# Designing a minibinder for a Kribbella chitin-binding protein

The target is a chitin-binding protein from Kribbella, or possibly one domain of it.

Target sequence: MQSVVRRALATAAAAAVVAVAGGQSSASASTEFAPDYFRICVDQACTMSVSGDITWGNRTARVAGDVVNKVPGAITMVHWDAFAGSTKVDSATSYVPYPNQAVVAPYDFNLGDPLLPGGIDRIRIQICSSPTRCSVQWNEIRD

Starting minibinder: RRRRRRHRIVGGLAPGRPMTAEEIRRLAERLPPELRRQFEVMRELMRRWGIDDDDLEFLAQAVRSLRAAA

Predicted structure:
Amino acid sequence: MQSVVRRALATAAAAAVVAVAGGQSSASASTEFAPDYFRICVDQACTMSVSGDITWGNRTARVAGDVVNKVPGAITMVHWDAFAGSTKVDSATSYVPYPNQAVVAPYDFNLGDPLLPGGIDRIRIQICSSPTRCSVQWNEIRD
Amino acid sequence: RRRRRRHRIVGGLAPGRPMTAEEIRRLAERLPPELRRQFEVMRELMRRWGIDDDDLEFLAQAVRSLRAAA
């Protein structure tokens, strides 16, 4: 639902010459931190996965990508934690059931606290289908 | 208090009206057995990640999403 509108905005970002909100996206891409990319599977068959990129700002980060669930009768849950050093600053959870067909569920949101000096420097990601079927906790570090 | 600012659900169905714990329980009990198990898996994973498993906003969205999947 929200993903269709989001993709249209991404297409409008290709018309970034329009410059309305596109300047904000371009400014984010020119940050002093390298972006990070990830693809995490629940298991080696990778029938449930989360992939995407992290665009680091000075205090916050944008995470965007897809959560995939190809397993009938299963639910896929993804959790993101954002840290400043050892302190958890923010978190988010996505869940993707299998309604009657495989799902590719896009996500695009910010983590962190723009009022926190120094900001977040690490995002930890885990994808699970059950308490006993989880990926490793995957860390991406702002460098 | 801080729970709302420290954790949120992304993706899924649009937020609905607030539900009481009773309403959430009633709807969860009416889910087909497979989806009822999925609801309990979600609650256990919330505990793993330190999310309050009595968070009514999260639970309401979860049960609505599972009902829509049914």

All structures here are computed, so every effect on binding is a prediction, not a measurement.

## Trial 1

Problem: The binder's Ile9 rests on the target's Tyr95, Met42 on its Ile75, Met77 and Tyr95, and Leu45 on its Met77, Cys128 and Ser130. Is the predicted effect of Ile9Leu, Met42Phe and Leu45Met on affinity positive, negative, or null?

Solution: Negative, so the starting design remains the parent sequence, the best so far. Leu9 adds the target's Thr93, but Phe42 loses Ile75 and Met45 trades Ser130 for Pro131. The binder's Phe58 also leaves Thr93. The mutations stay hydrophobic, so shape may be the difficulty.

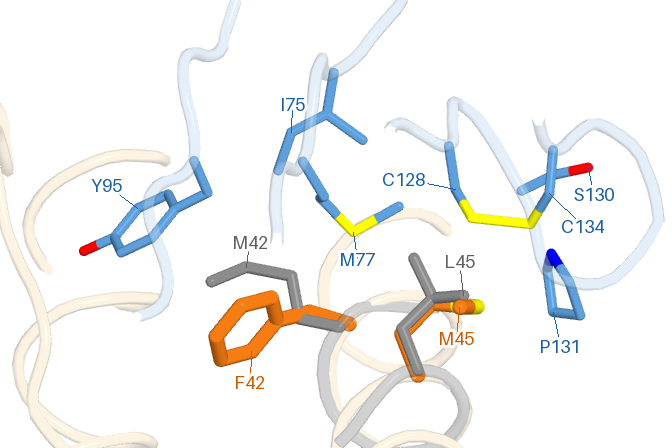
Leu45Met and Met42Phe near the target's Met77, Tyr95 and Cys128, with old side chains gray, new ones orange and target residues blue. These views use one predicted model apiece and draw its polar contacts as dashes; only those that persist from model to model count as bonds in the text.

## Trial 2

Problem: The binder's Val10 packs against the target's Trp80, Ser94 and Phe109, with backbone hydrogen bonds to Thr93 and Ser94. Gln38 hydrogen-bonds to the target's Gly73 backbone and touches Ile75, while Gln61's backbone bonds to Tyr95. Do Val10Ala, Gln38Ile and Gln61Ile compromise predicted recognition?

Solution: Yes, severely, and the parent sequence stays. No reliable bound arrangement emerges. Alanine may leave the aromatic patch underfilled, though any of the mutations could be responsible.

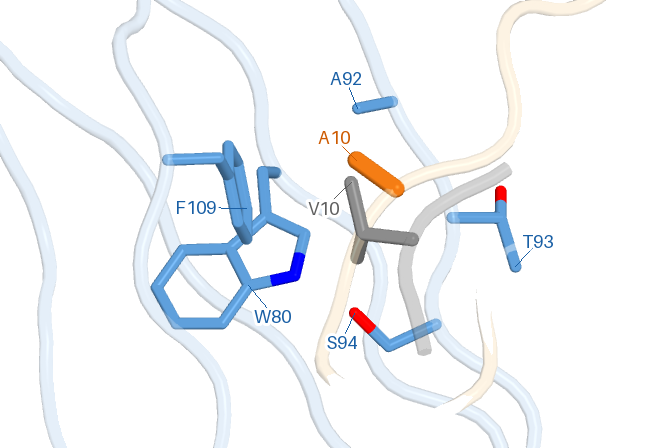
Val10Ala beside the target's Trp80, Ser94 and Phe109.

## Trial 3

Problem: The binder's Gln38 meets the target's Gly73 and Ile75, and Phe58 lies against its Thr93. Assess whether Gln38Ser and Phe58Tyr damage predicted binding.

Solution: They don't; modelled binding is about level, and the parent sequence is kept. Ser38 only grazes Ile75 and Tyr58 has no lasting contact, while the binder's Leu35 finds the target's Tyr98. The hydrogen bond to Gly73 appears dispensable here.

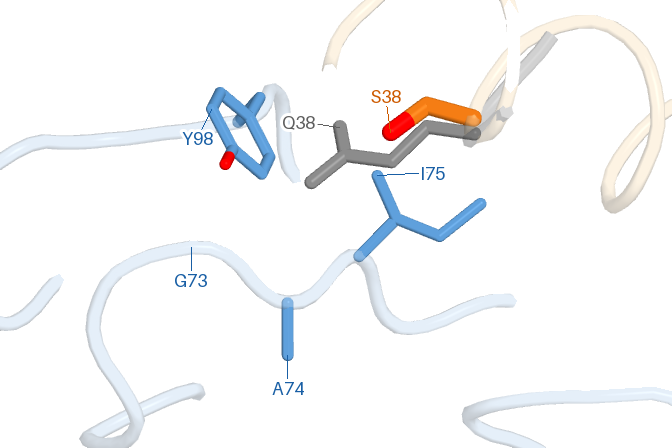
Gln38Ser near the target's Gly73, Ile75 and Tyr98.

## Trial 4

Problem: The binder's Thr20 has no regular partner on the target, Val41 touches the target's Ser130 and Pro131, and Phe58 its Thr93. Do Thr20Ser, Val41Leu and Phe58Leu favour predicted binding or disfavour it?

Solution: They favour it, and all three enter the parent sequence. Ser20 stays out of contact, Leu41 keeps Pro131, and Leu58 reaches both Thr93 and Tyr95. The binder's Val10, Leu13 and Leu45 gain the target's Ala92, Pro97 and Pro131, respectively. The leucines may let the helices settle more snugly.

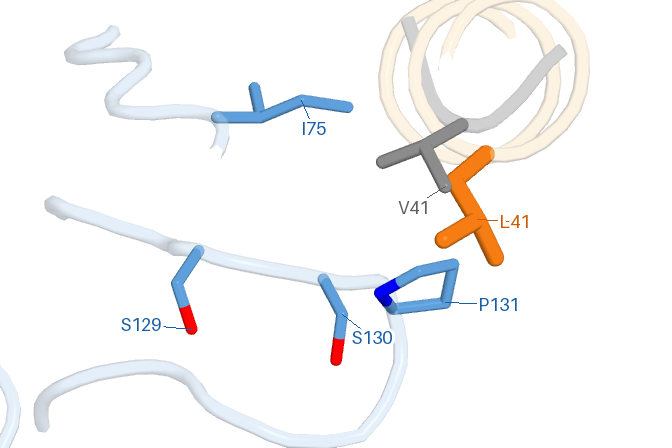
Val41Leu near the target's Ile75, Ser130 and Pro131.

## Trial 5

Problem: The binder's Gln38 contacts the target's Gly73 and Ile75, Arg48 packs and hydrogen-bonds at its Pro131, and Ile51 covers its His79 and Thr93. Do Gln38Asn, Arg48Gly and Ile51Gln bring about stronger predicted binding than the parent sequence?

Solution: No, modelled binding weakens, and they are dropped. Asn38 preserves the old contacts, but Gly48 has none, and Gln51 exchanges its packing for a hydrogen bond to Thr93. Lost nonpolar contact could contribute, as could glycine's tendency to loosen a helix.

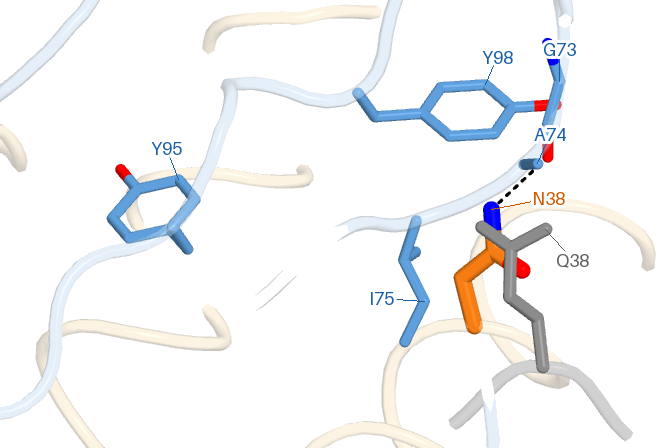
Gln38Asn alongside the target's Gly73 and Ile75.

## Trial 6

Problem: The binder's His7 lies on the target's Ser91 and Ala92 and hydrogen-bonds to Thr93. Glu44 touches the target's Pro131, and Ala62 its Tyr95. What predicted consequence do His7Arg, Glu44Lys and Ala62Arg have for binding?

Solution: Predicted binding becomes much weaker, so the parent sequence stands. The binder cannot be placed with confidence. Each mutation adds positive charge beside uncharged target residues, and arginine may be too long for alanine's space.

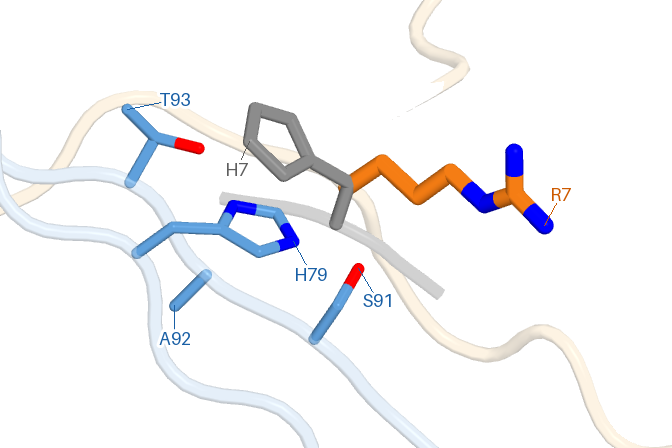
His7Arg by the target's Ser91, Ala92 and Thr93.

## Trial 7

Problem: The binder's Arg3 has no persistent contact. Arg6 bonds through its backbone to the target's Ser91, touches Asp90 and forms a salt bridge with Asp113, while Gln38 meets the target's Gly73 and Ile75. Is the computed effect of Arg3Gln, Arg6His and Gln38Val on affinity positive, negative, or null?

Solution: Strongly negative, and none is kept. The modelled pose is too uncertain to read. Removing positive charge near the aspartates may hurt, as may valine, which suits helices poorly.

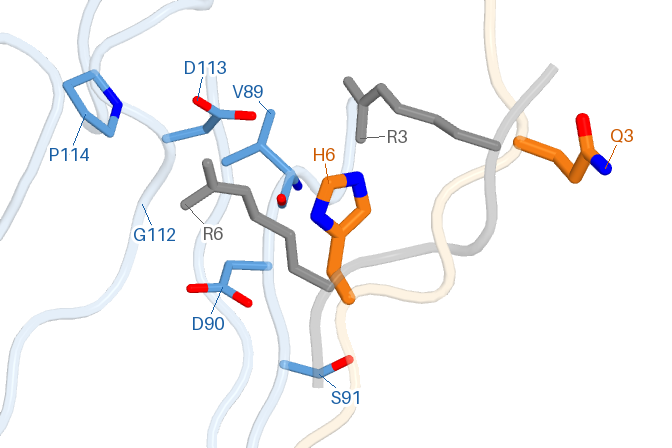
Arg6His and Arg3Gln, with the target's Asp90, Ser91 and Asp113.

## Trial 8

Problem: The binder's Val10 sits against the target's Trp80, Ala92 and Phe109, Leu13 against its Tyr95 and Pro97, and Leu66 brushes Tyr95. Do Val10Gly, Leu13Arg and Leu66Tyr compromise predicted recognition?

Solution: Yes, badly, so the parent sequence is unchanged. The binder shifts: Tyr66 reaches the target's Tyr98, but Gly10 and Arg13 lose their hold, and the binder's Arg6 no longer pairs with the target's Ser91. The hydrophobic loop residues may help anchor the adjoining strand.

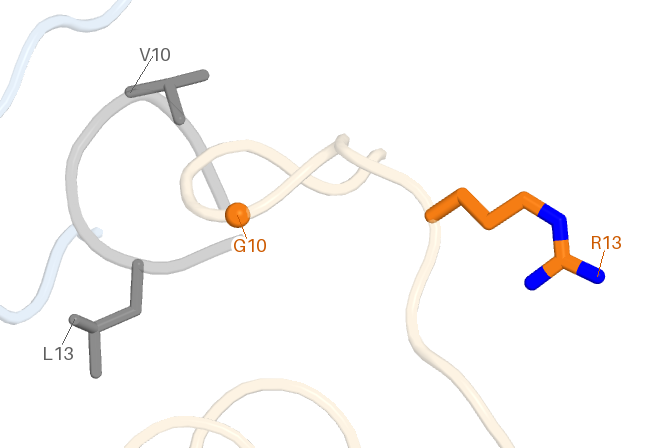
Val10Gly and Leu13Arg, with the parent binder overlaid on the variant's pose and no target residue near enough to draw.

## Trial 9

Problem: The binder's Ile9 skims the target's Thr93, Arg17 makes no stable contact, and Arg48 packs and hydrogen-bonds at the target's Pro131. Assess whether Ile9Val, Arg17Pro and Arg48Leu damage predicted binding.

Solution: They don't; modelled binding improves, and this variant becomes the parent sequence. Val9 still skims Thr93, Pro17 stays clear, and Leu48 lightly touches the target's Cys128, Pro131 and Cys134. The binder's Trp49 gains the target's Val78 and Ala69 gains its Pro99, though Leu41 leaves Pro131. Leucine may suit this nonpolar corner while supporting the helix better than glycine, and proline may stiffen the loop.

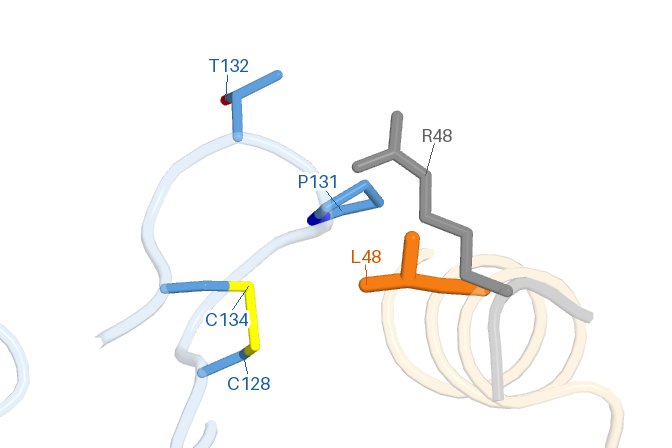
Arg48Leu near the target's Cys128, Pro131 and Cys134.

## Trial 10

Problem: The binder's His7 contacts the target's Ser91 through Thr93, Gln38 its Gly73 and Ile75, and Met42 its Met77 and Tyr95. Do His7Ser, Gln38Tyr and Met42Trp favour predicted binding or disfavour it?

Solution: They strongly disfavour it and are discarded. No dependable pose is found. The large rings may crowd the helix face, while serine offers less packing than histidine.

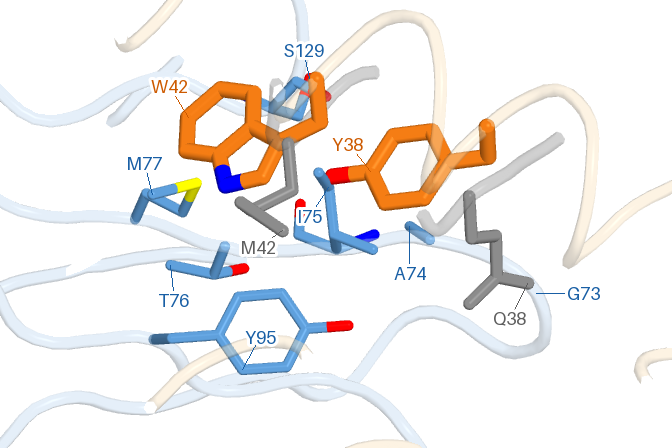
Gln38Tyr and Met42Trp, overlaid on the parent's pose, near the target's Ile75, Met77 and Tyr95.

## Trial 11

Problem: The binder's Arg6 touches the target's Asp90 and pairs with Ser91. Leu41 rests on the target's Ile75, and Leu66 grazes its Tyr95 and Pro97. Do Arg6Lys, Leu41Val and Leu66Ile bring about stronger predicted binding than the parent sequence?

Solution: No, computed binding weakens, and the parent sequence stays. Yet Lys6 adds a salt bridge to Asp90 and a hydrogen bond to the target's Gly112 backbone, Val41 adds its Ser130, and Ile66 packs against Tyr95. These contacts don't explain the decline. Valine and isoleucine, branched close to the backbone, may destabilize the helices.

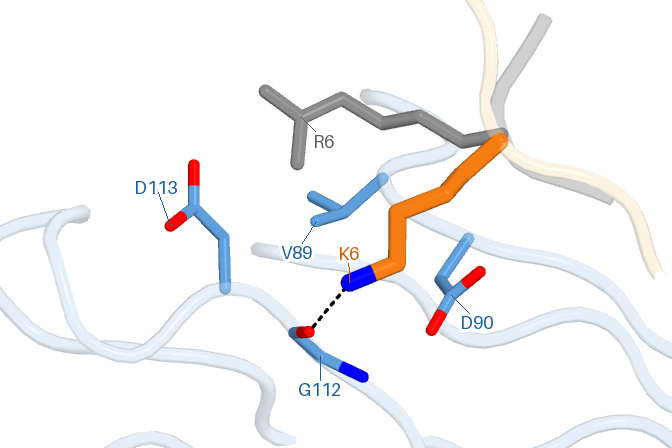
Arg6Lys beside the target's Asp90, Gly112 and Asp113.

## Trial 12

Problem: The binder's Val10 packs by the target's Trp80 and Phe109 and bonds to Thr93 and Ser94. Gln38 meets the target's Gly73 and Ile75, and Ile51 its His79 and Thr93. What predicted consequence do Val10Pro, Gln38Asp and Ile51Ala have for binding?

Solution: Predicted binding becomes far weaker, and all are set aside. The binder moves, with Pro10 losing Trp80 and the backbone hydrogen bonds, Asp38 retaining only Ile75, and Ala51 out of contact. Proline lacks a backbone NH, which probably disrupts strand pairing.

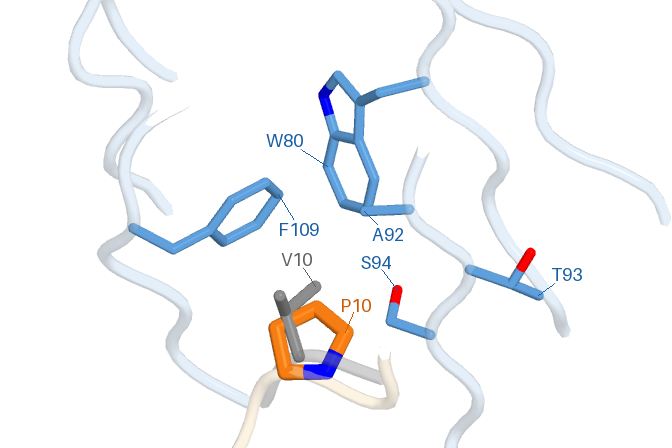
Val10Pro with the target's Trp80, Thr93 and Phe109.

## Trial 13

Problem: The binder's Leu13 packs against the target's Pro97, while Ser65 only brushes Tyr95 and Pro97. Is the predicted effect of Leu13Ala and Ser65Phe on affinity positive, negative, or null?

Solution: Roughly null, so the parent sequence is retained. Ala13 loses contact, while Phe65 spreads over the target's Pro97, Pro99 and Val103. The binder's Arg6 also gains a salt bridge to the target's Asp90. Gains and losses may cancel.

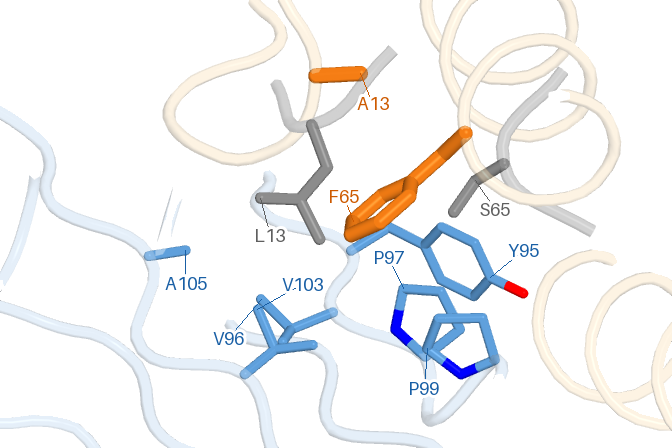
Ser65Phe and Leu13Ala near the target's Pro97, Pro99 and Val103.

## Trial 14

Problem: The binder's Glu44 touches the target's Pro131, and Ala69 its Pro99. Do Glu44Arg and Ala69Val compromise predicted recognition?

Solution: Yes, markedly, and neither is kept. Both new residues retain their partners, so local contacts don't explain the drop. Elsewhere, the binder's Arg8, Val10 and Trp49 lose contacts with the target's Ser91, Trp80 and Val78, respectively. The charge reversal or added bulk may disturb the wider fit.

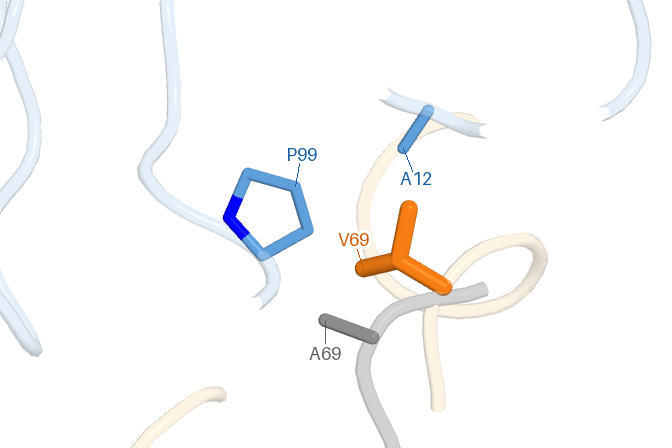
Ala69Val next to the target's Pro99 and Ala12.

## Trial 15

Problem: The binder's Val10 nestles among the target's Trp80, Ala92, Ser94 and Phe109, with Leu13 on the target's Pro97 and Ala69 on its Pro99. Assess whether Val10Phe, Leu13Trp and Ala69Leu damage predicted binding.

Solution: They do; modelled binding suffers greatly, and the parent sequence holds. No trustworthy complex emerges. Every side chain grows, so crowding is plausible.

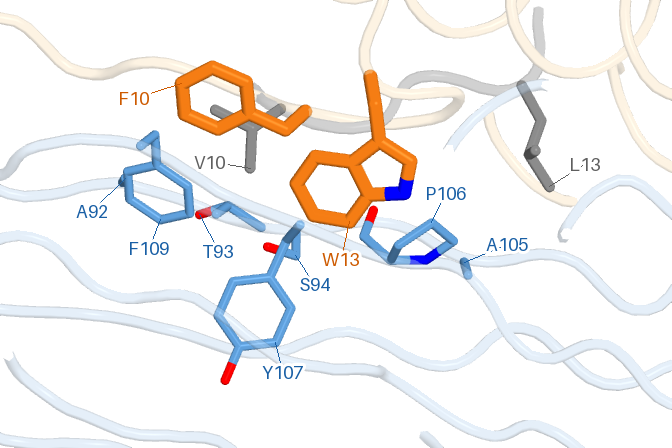
Val10Phe and Leu13Trp near the target's Ser94, Tyr107 and Phe109.

## Trial 16

Problem: The binder's Gln38 hydrogen-bonds to the target's Gly73 and shares Ile75 with Leu41, while Arg67 has no consistent contact. Do Gln38Leu, Leu41Ile and Arg67Ala favour predicted binding or disfavour it?

Solution: They disfavour it heavily and are left behind. The binder's placement is uncertain. Since serine was tolerated at position 38, the lost hydrogen bond alone is an unlikely cause. Branched side chains may fit poorly here.

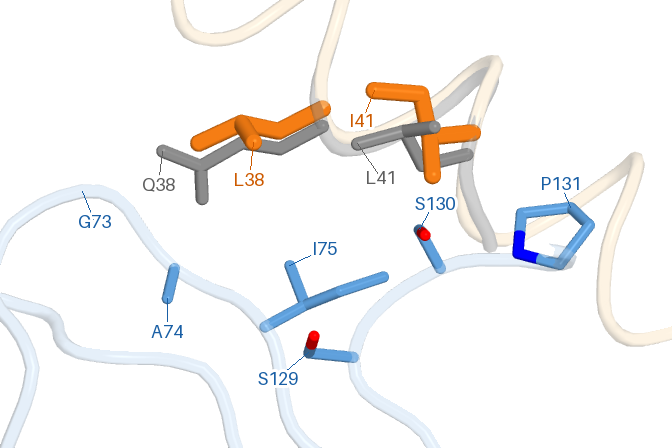
Gln38Leu and Leu41Ile, overlaid on the parent's pose, by the target's Gly73, Ile75 and Ser130.

## Trial 17

Problem: The binder's Ile51 covers the target's His79 and Thr93, Ser65 grazes its Tyr95 and Pro97, and Ala69 touches its Pro99. Do Ile51Leu, Ser65Leu and Ala69Ile bring about stronger predicted binding than the parent sequence?

Solution: No, computed binding weakens sharply, and the parent sequence stays. No convincing pose forms. Position 65 has already accommodated phenylalanine, so bulk there seems a less likely cause than a misfit at 51 or 69.

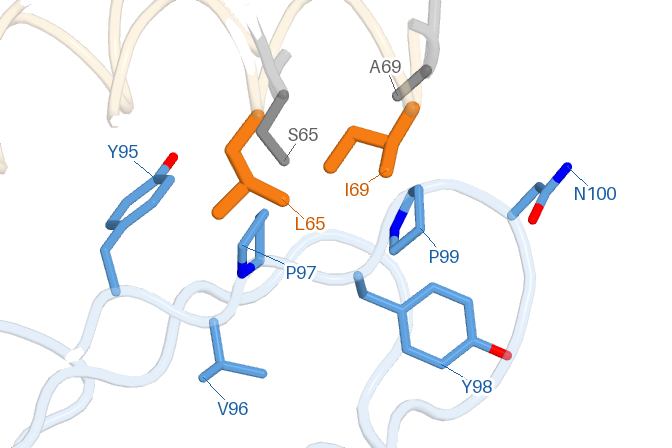
Ala69Ile and Ser65Leu, overlaid on the parent's pose, near the target's Tyr95, Pro97 and Pro99.

## Trial 18

Problem: The binder's Arg8 forms a salt bridge with the target's Asp90 and hydrogen-bonds to the backbones of Ser91, Thr93 and Asn110. Ala69 touches the target's Pro99. What predicted consequence do Arg8Asp and Ala69Ser have for binding?

Solution: Predicted binding becomes much weaker, and both are dropped. Ser69 keeps Pro99, but the pose changes, Asp8 keeps only its bond to Thr93, and the binder's Arg6 loses Asp90 and Ser91. Repulsion between Asp8 and Asp90 is a likely contributor.

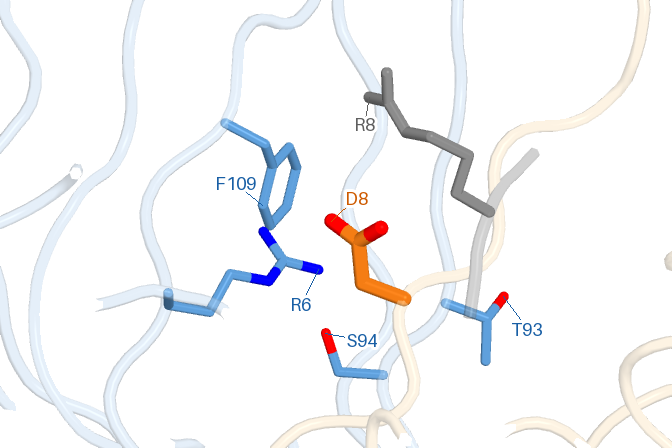
Arg8Asp near the target's Thr93, Ser94 and Phe109, with the parent binder overlaid on the variant's pose.

## Trial 19

Problem: The binder's Ala14 has no lasting target contact, and Ser65 lightly touches the target's Tyr95 and Pro97. Is the predicted effect of Ala14Pro and Ser65Phe on affinity positive, negative, or null?

Solution: Positive, and both join the parent sequence. Phe65 packs against the target's Pro97 and Pro99, whose rings suit an aromatic partner, while Pro14 stays out of contact. Unlike in trial 13, the binder's Leu13 is retained. That, or a stiffer loop from proline, may explain the difference.

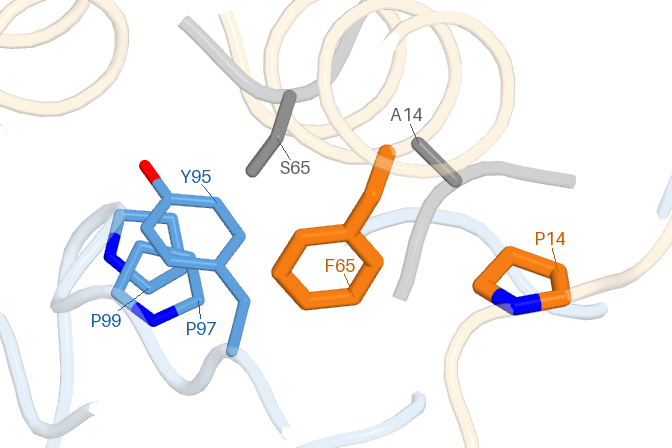
Ser65Phe and Ala14Pro, with the target's Tyr95, Pro97 and Pro99.

## What this target wants

The best design comes from trial 19 and carries Ile9Val, Ala14Pro, Arg17Pro, Thr20Ser, Val41Leu, Arg48Leu, Phe58Leu and Ser65Phe. Its modelled interface is confident, and its predicted binding is far better than the starting design's.

Final minibinder: RRRRRRHRVVGGLPPGPPMSAEEIRRLAERLPPELRRQFELMRELMRLWGIDDDDLELLAQAVRFLRAAA

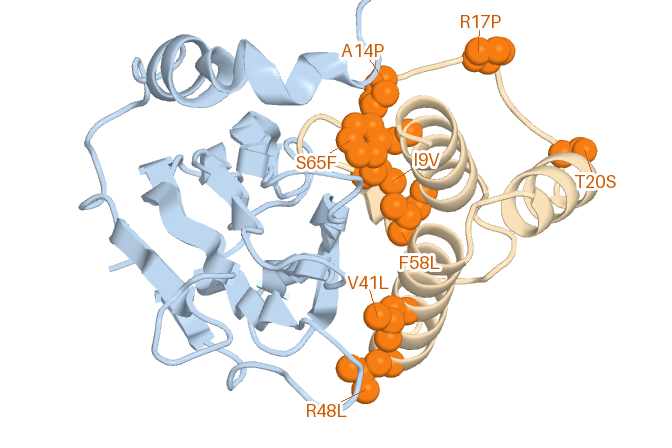
The final complex, with the target pale blue, the binder pale orange and side chains that differ from the start as orange spheres.

Because mutations came in groups, preferences at single positions are inferences. The predictions favour a binder strand, Arg6 through Val10, paired with the target's Ser91 through Ser94. It works best with histidine at 7, a positive Arg8 facing the target's Asp90, and a compact Val10 against its Trp80 and Phe109.

On the binder's second helix, they favour nonpolar Leu41, Met42, Leu45 and Trp49 across the target's Ile75, Met77, His79 and Cys128, with Trp49 also hydrogen-bonding to Gln126. Binder position 38 appears to prefer a polar, uncharged side chain, and position 51 isoleucine. On the third helix, small Ala62 and Ala69 flank an aromatic Phe65, together covering the target's Tyr95, Pro97 and Pro99.

The predictions argue against negative charge at binder position 8, positive charge at 44, large rings at 42, and replacing Val10 or Ala69. Extra contacts alone do not ensure better predicted binding: the favoured designs refine nonpolar packing while keeping the strand paired.